# A nanobody against a Pseudomonas LysR regulator

A leucine, presented by one helix and neighbored by an arginine from another, marked this site on a LysR family transcriptional regulator from Pseudomonas aeruginosa. The binder was a nanobody, numbered here sequentially along its chain. All structures and binding effects came from computation, not measurement.

Target sequence: MKTLGFSDDFDLYISVALTGSFSETGRVFEMPASSVMRRINNLEEKLETRLINRSTKKLVLTETGALFLKHARKISENINQARNEIKEHTSSAVGINLANK

Starting nanobody: EVQLVESGGGLVEAGGSLRLSCVASGLTEDTIAMAWFRQVPGQEREFVSHILLSVDKTYYADSVKGRFTISRDNAKNAMYLQMNELKPDDTAVYYCAAAEEGATGLTEPEMFAFWGQGTQVTVSS

A model of the two together, with the target as the first chain:
């Protein structure tokens, strides 16, 4: 299984899982709902398992979908934390204080 | 344990603006979203807006899109709701809420484990 080639779609999956909506996710990520669905399908293919049960009108996570959501959330939070810490370090290192402008 | 305290409600004329604040304590890595709901007496709590913390994305009910903006300040552990172009129909008690891991479909009040006491917003015509 290849790892790093699908991490970009974690945020899409998190949004779909937590909102329950491909269309709301598409609106927020500025892409069609069909593109969100396609990327989630590709993620499931790479993980070799179903994450979302599509057999009902309401989006329901599979057991592995709930497990993956827990991990995907932590990964996304760590990426965001790392970016924020680097941004704050760079601003301090160059002496930029945007709050005083 | 997560504790939430709202402030910033009040009386305002139609077309005016208010900014609500929610100060949070006890947030953990298990907190997945924060939201604003509102309630008119005798009705169920209505979704207004939420922010998904891990992806830092904001979502709005159709009735408030373009007029309300949710934001947060991590340094102050605070979430805000900027409400512009207020209408009499926006009159309600506004609640800050937080959801924990395991919840999905985060426009439903039942999915939120922690709630503030609410702040009254009244919009006069």
């Amino acid at each position: 299984m290849k790892t790093l080639g699908f991490s970009d779609d974690f945020d899409l999956y998190i949004s779909v899982a937590l909102t329950g909506s491909f269309s709301e996710t598409g609106r927020v990520f500025e892409m069609p709902a069909s593109s969100v669905m396609r990327r989630i399908n590709n993620l499931e293919e790479k993980l070799e398992t179903r994450l979302i049960n599509r057999s009902t009108k309401k989006l329901v996570l599979t057991e592995t979908g709930a497990l993956f959501l827990k991990h995907a959330r932590k990964i996304s939070e760590n990426i965001n934390q790392a970016r924020n810490e680097i941004k704050e370090h760079t601003s301090s290192a160059v002496g930029i204080n945007l709050a005083n402008k | 344990e997560v504790q939430l305290v709202e402030s910033g409600g009040g009386l305002v004329e139609a077309g005016g603006s208010l900014r609500l604040s929610c100060v949070a304590s006890g947030l953990t890595e298990d907190t997945i979203a924060m939201a604003w709901f509102r309630q008119v007496p005798g009705q169920e709590r209505e979704f207004v807006s939420h922010i998904l913390l891990s992806v830092d994305k904001t979502y709005y009910a159709d009735s408030v899109k373009g007029r309300f903006t949710i934001s947060r300040d991590n340094a102050k552990n605070a979430m805000y709701l900027q409400m512009n172009e207020l209408k009499p129909d926006d009159t309600a008690v506004y609640y800050c809420a937080a959801a924990e891991e395991g919840a999905t479909g985060l426009t439903e009040p039942e999915m939120f484990a922690f709630w503030g006491q609410g702040t009254q917003v009244t919009v006069s015509s």

At the outset, the nanobody's I32, L52 and L106 gathered around the target's L18, while its E101 formed a salt bridge with target R73. Each round made replacements in the incumbent, the best design so far, and was judged against it.

## 1. S54L

S54L in CDR2 was predicted to weaken binding sharply. The serine had nestled against target R73 and E77, with backbone hydrogen bonds to S76 and N80. The variant could not be placed reliably, suggesting that leucine was too bulky for this polar niche.

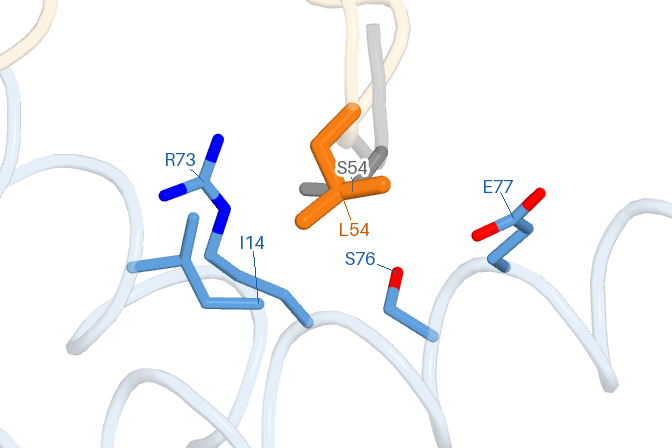
S54L near target I14, R73, S76 and E77, with the old side chain gray, the new one orange and target residues blue. Here and below, any dashes link polar atoms that lie close in one sampled model; the text goes by what most predictions agree on, which may be fewer bonds.

## 2. I32V and Y59H

Together, I32V in CDR1 and Y59H in CDR2 were predicted to be neutral. Valine preserved isoleucine's contacts with target L18 and R73. Histidine met target E24, giving up tyrosine's hydrogen bond to S15 and packing against T19 and V28. Target R73 lost its salt bridge but gained a backbone hydrogen bond with nanobody T31. The incumbent stayed.

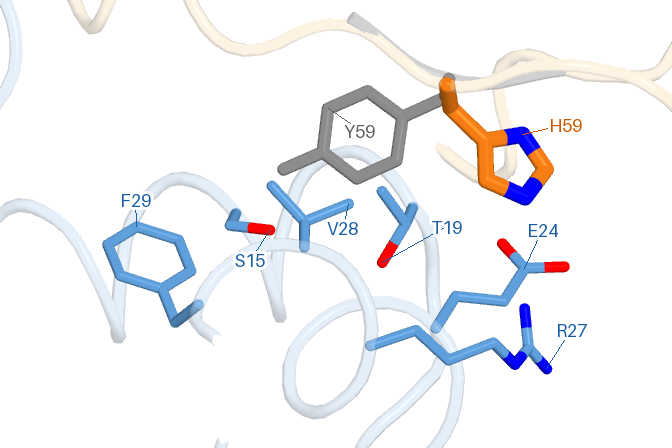
Y59H with target S15, T19, E24, R27, V28 and F29.

## 3. I32S and T58V

The pair I32S and T58V was computed to be unfavorable, and gave no dependable pose. I32 had rested on target L18 and R73, whereas CDR2's T58 only grazed V28. Losing a nonpolar side chain at 32 was a plausible, though unisolated, cause.

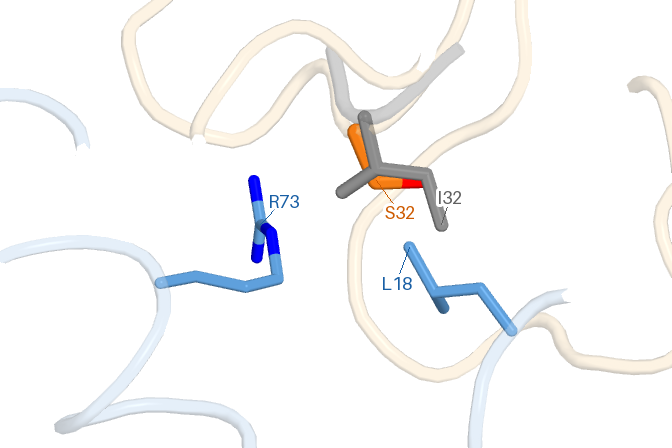
I32S beside target L18 and R73.

## 4. L52P and A103Y

L52P in CDR2 with A103Y in CDR3 was predicted to destabilize the complex greatly. L52 had leaned on target L18, which A103 merely brushed. Proline may have distorted the backbone, or tyrosine crowded the site; the uncertain structure could not say which.

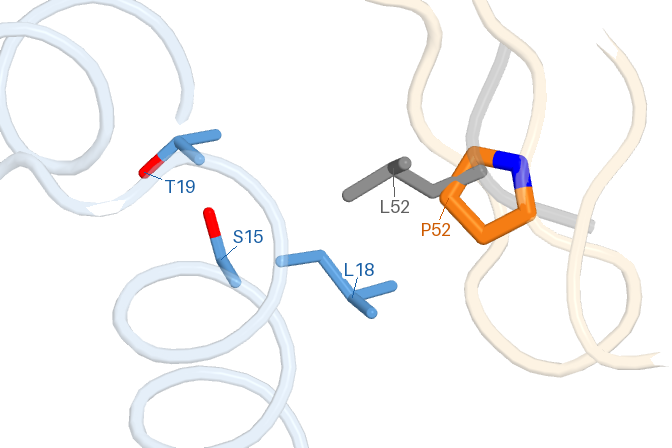
L52P near target S15, L18 and T19.

## 5. H50E and L106S

A variant carrying H50E in CDR2 and L106S in CDR3 was predicted to bind far worse, and its placement was unresolved. H50 had scarcely reached target T19, while L106 had held L18 through both packing and a backbone hydrogen bond. Serine removed nonpolar surface, and glutamate may have brought unwelcome charge near target E24.

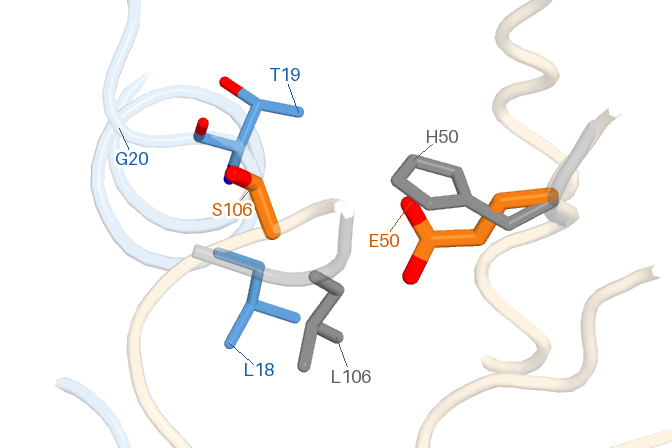
L106S and H50E laid onto the earlier pose, with target L18, T19 and G20.

## 6. G105N and L106F

Combining G105N and L106F in CDR3 was predicted to be deleterious. Both original residues had made backbone hydrogen bonds with target L18. No trustworthy pose emerged, perhaps because the larger side chains disturbed that close approach.

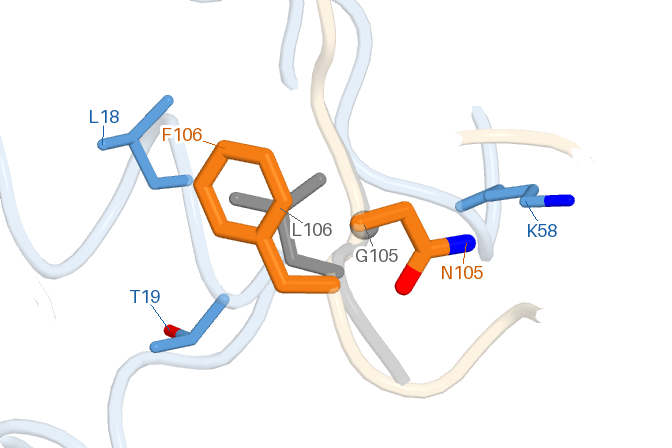
G105N and L106F laid onto the earlier pose, with target L18, T19 and K58.

## 7. L52F

L52F was predicted to weaken binding severely. Leucine's contact with target L18 gave way to no clear binding mode. Since phenylalanine is also hydrophobic, the position probably demanded a particular size and shape.

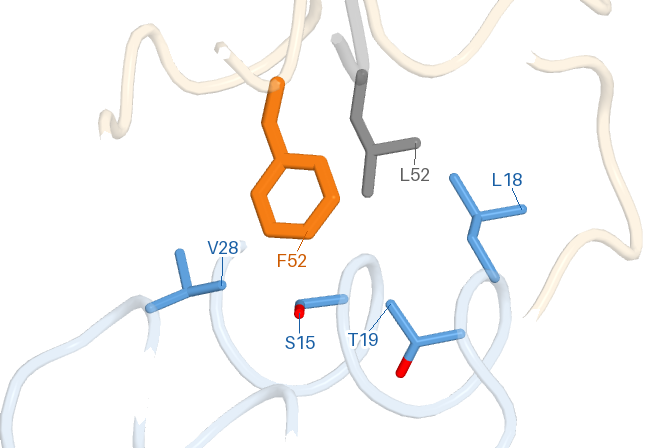
L52F among target S15, L18, T19 and V28.

## 8. H50Y and T58F

H50Y and T58F were together predicted to strengthen binding. Where histidine had hardly touched the target, the longer tyrosine packed against E24 and hydrogen-bonded to it. F58, like threonine, only skimmed target V28, and nanobody L52 gained contact with S15. The contacts pointed to tyrosine, though neither replacement was tested alone. Both entered the incumbent.

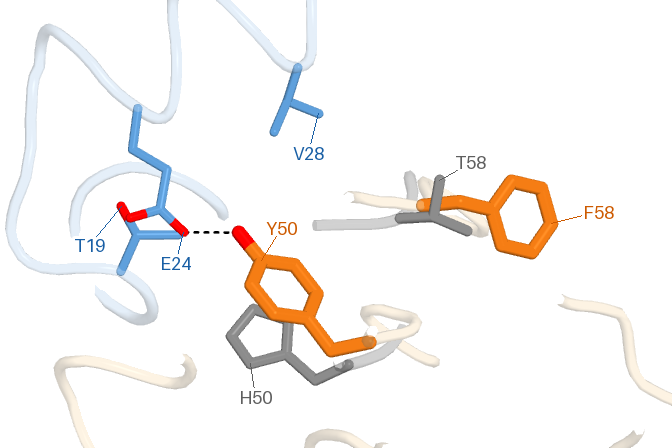
H50Y and T58F with target T19, E24 and V28.

## 9. D56E

D56E in CDR2 was predicted to leave binding about the same. The longer acid turned a glancing contact with target N80 into packing, with no evident benefit, and was not retained.

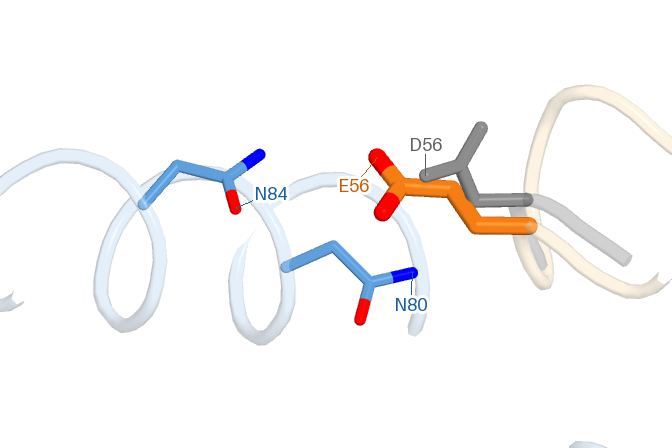
D56E near target N80 and N84.

## 10. T107N

T107N in CDR3 was computed to be neutral. Threonine's faint contact with target E24 disappeared, as did the hydrogen bond from nanobody Y50, while Y59 regained target S15 and T19. These shifts may have offset one another, and the incumbent stood.

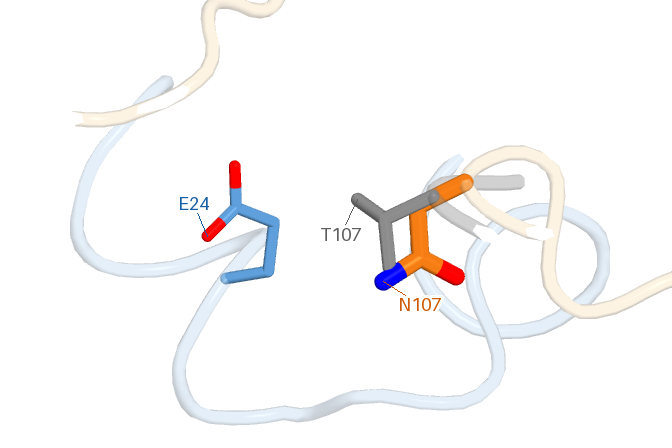
T107N beside target E24.

## 11. K57G and L106V

With K57G in CDR2 and L106V, the nanobody was predicted to bind much worse. Lysine's long chain had lain across target V28 and F29, and L106 against L18. Both replacements trimmed packing surface, which may explain why no credible pose remained.

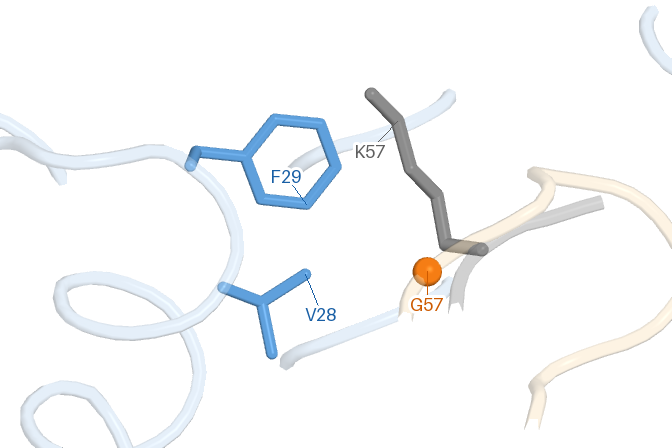
K57G with target V28 and F29.

## 12. E101D and G105S

E101D plus G105S, both in CDR3, was predicted to destabilize the complex. D101 formed a salt bridge with target R73, where the incumbent's E101 had no stable contact. However, S105 lost glycine's backbone hydrogen bonds to target L18 and T19, and nanobody Y50 lost its bond to E24. The new ion pair apparently did not compensate.

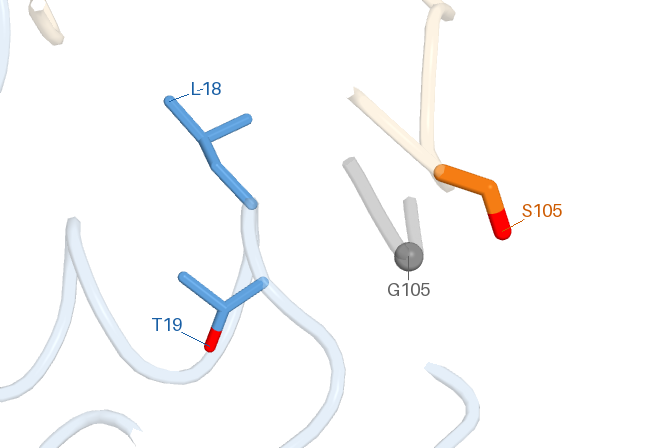
G105S near target L18 and T19.

## 13. G105D

G105D was predicted to be beneficial, and became part of the incumbent. The pose shifted, exchanging glycine's backbone bonds for a salt bridge with target R27, despite the like charge of nearby E24. Nanobody I32 moved from target R73 toward T19, Y50 gained V28 as Y59 lost it, E101 reached L18, and S54 lost its bond to N80. Charge, which the earlier asparagine and serine lacked, plausibly supported this new arrangement.

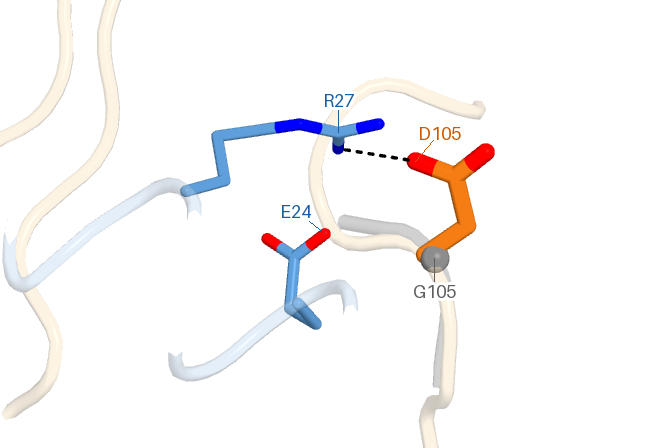
G105D with target E24 and R27, the old binder laid onto the new pose.

## 14. E101M

E101M was predicted to stabilize the complex and was carried forward. Both side chains packed against target L18, so the contacts alone did not explain the gain. Methionine probably suited that hydrophobic neighbor better than a carboxylate, which is costly to strip of water.

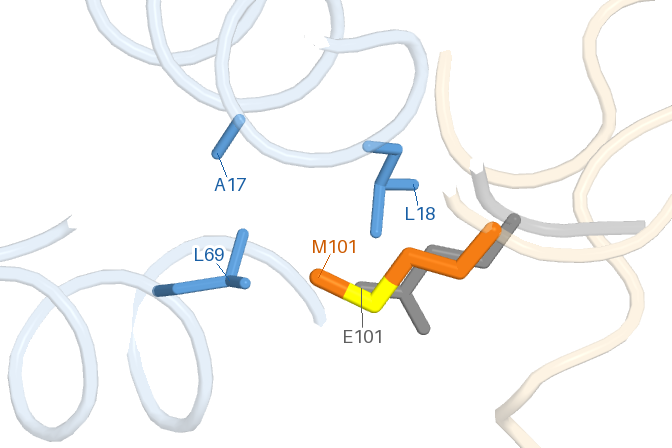
E101M among target A17, L18 and L69.

## 15. E29D

E29D in CDR1 was predicted to make little difference. The hydrogen bond to target R73 involved the backbone and survived the shortening, while nanobody V55 lost contact with target F29. The incumbent was unchanged.

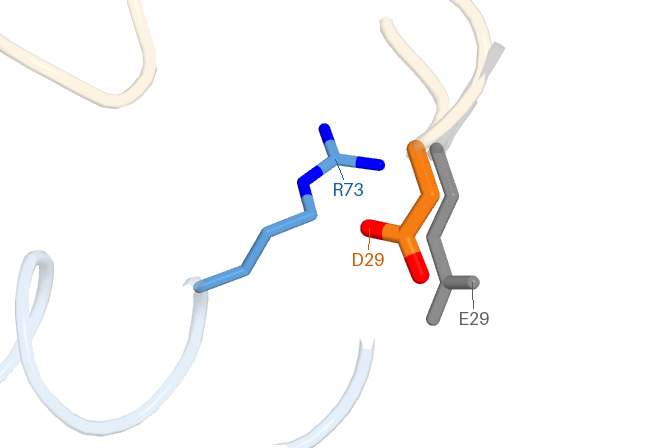
E29D beside target R73.

## 16. Y50H and T104P

Y50H together with T104P in CDR3 was computed to be unfavorable. Histidine gave up tyrosine's hydrogen bond to target E24 and its packing against V28. Proline only brushed target T19, S21 and E24, whereas threonine had sat against S21. Either loosening could have been responsible.

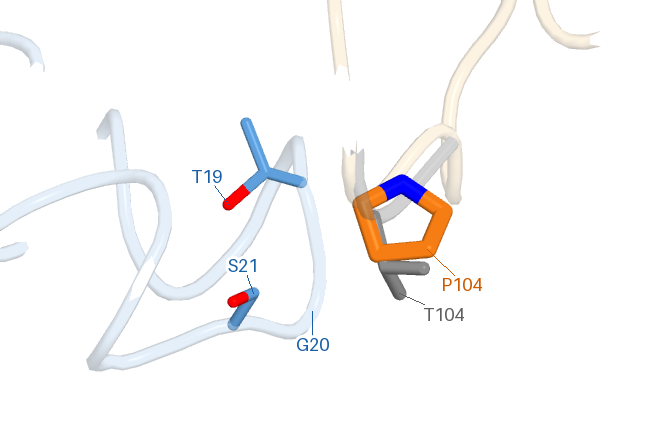
T104P near target T19, G20 and S21.

## 17. E29D and L53F

E29D combined with L53F in CDR2 was predicted to bind better, and both were kept. D29 maintained the backbone bond to target R73. F53 lightly touched target L18, where leucine had made no lasting contact, and neighboring S54 recovered its backbone bond to N80. Because E29D alone had been neutral, phenylalanine likely made the difference, perhaps by adjusting the loop.

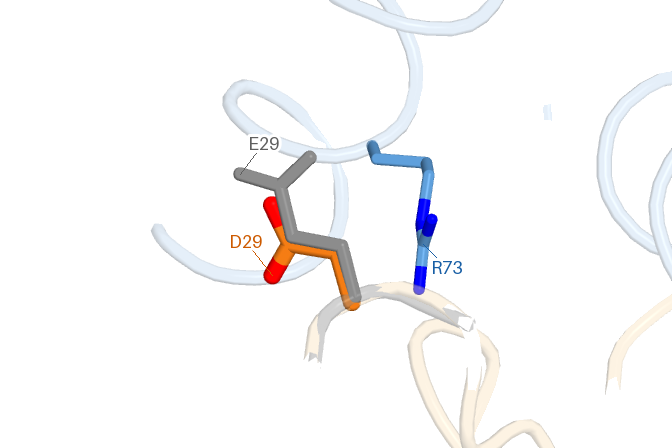
E29D with target R73.

## What the target asked of a binder

The best design carried E29D, H50Y, L53F, T58F, E101M and G105D. It had a confidently modelled interface and was predicted to bind far better than the start.

Final nanobody: EVQLVESGGGLVEAGGSLRLSCVASGLTDDTIAMAWFRQVPGQEREFVSYILFSVDKFYYADSVKGRFTISRDNAKNAMYLQMNELKPDDTAVYYCAAAEMGATDLTEPEMFAFWGQGTQVTVSS

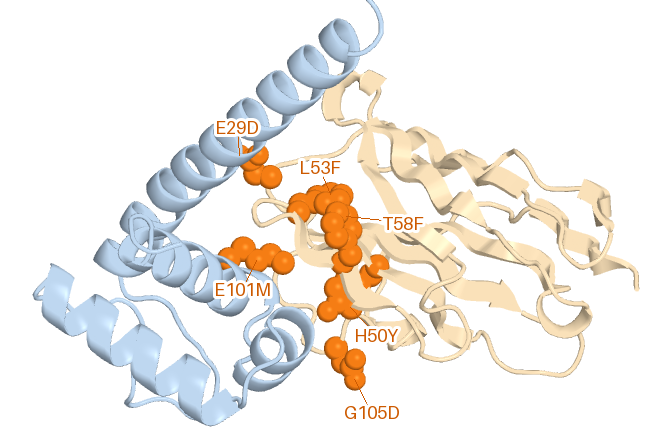
The final complex, with the target pale blue, the nanobody pale orange and side chains differing from the start as orange spheres.

The predictions favored nonpolar company for target L18, supplied by nanobody I32 and M101, with F53 at the margin and a backbone hydrogen bond from G102. On the charged flank, they favored tyrosine at 50 to reach target E24 and V28, and aspartate at 105 to pair with R27.

In CDR2, the preferred design kept a small polar serine at 54, bonded to target R73, E77, S76 and N80. It also kept leucine at 52 against target S15, valine at 55 against D11, I14 and F29, and a long side chain at 57 across V28 and F29. Conservative replacements at 29, 56 and 107 were tolerated.

The clearest things to avoid were leucine at 54 and phenylalanine at 52. Predicted binding also fell whenever L106 was replaced, and with serine at 32, glycine at 57 or proline at 52 or 104, although each of these came paired with another replacement.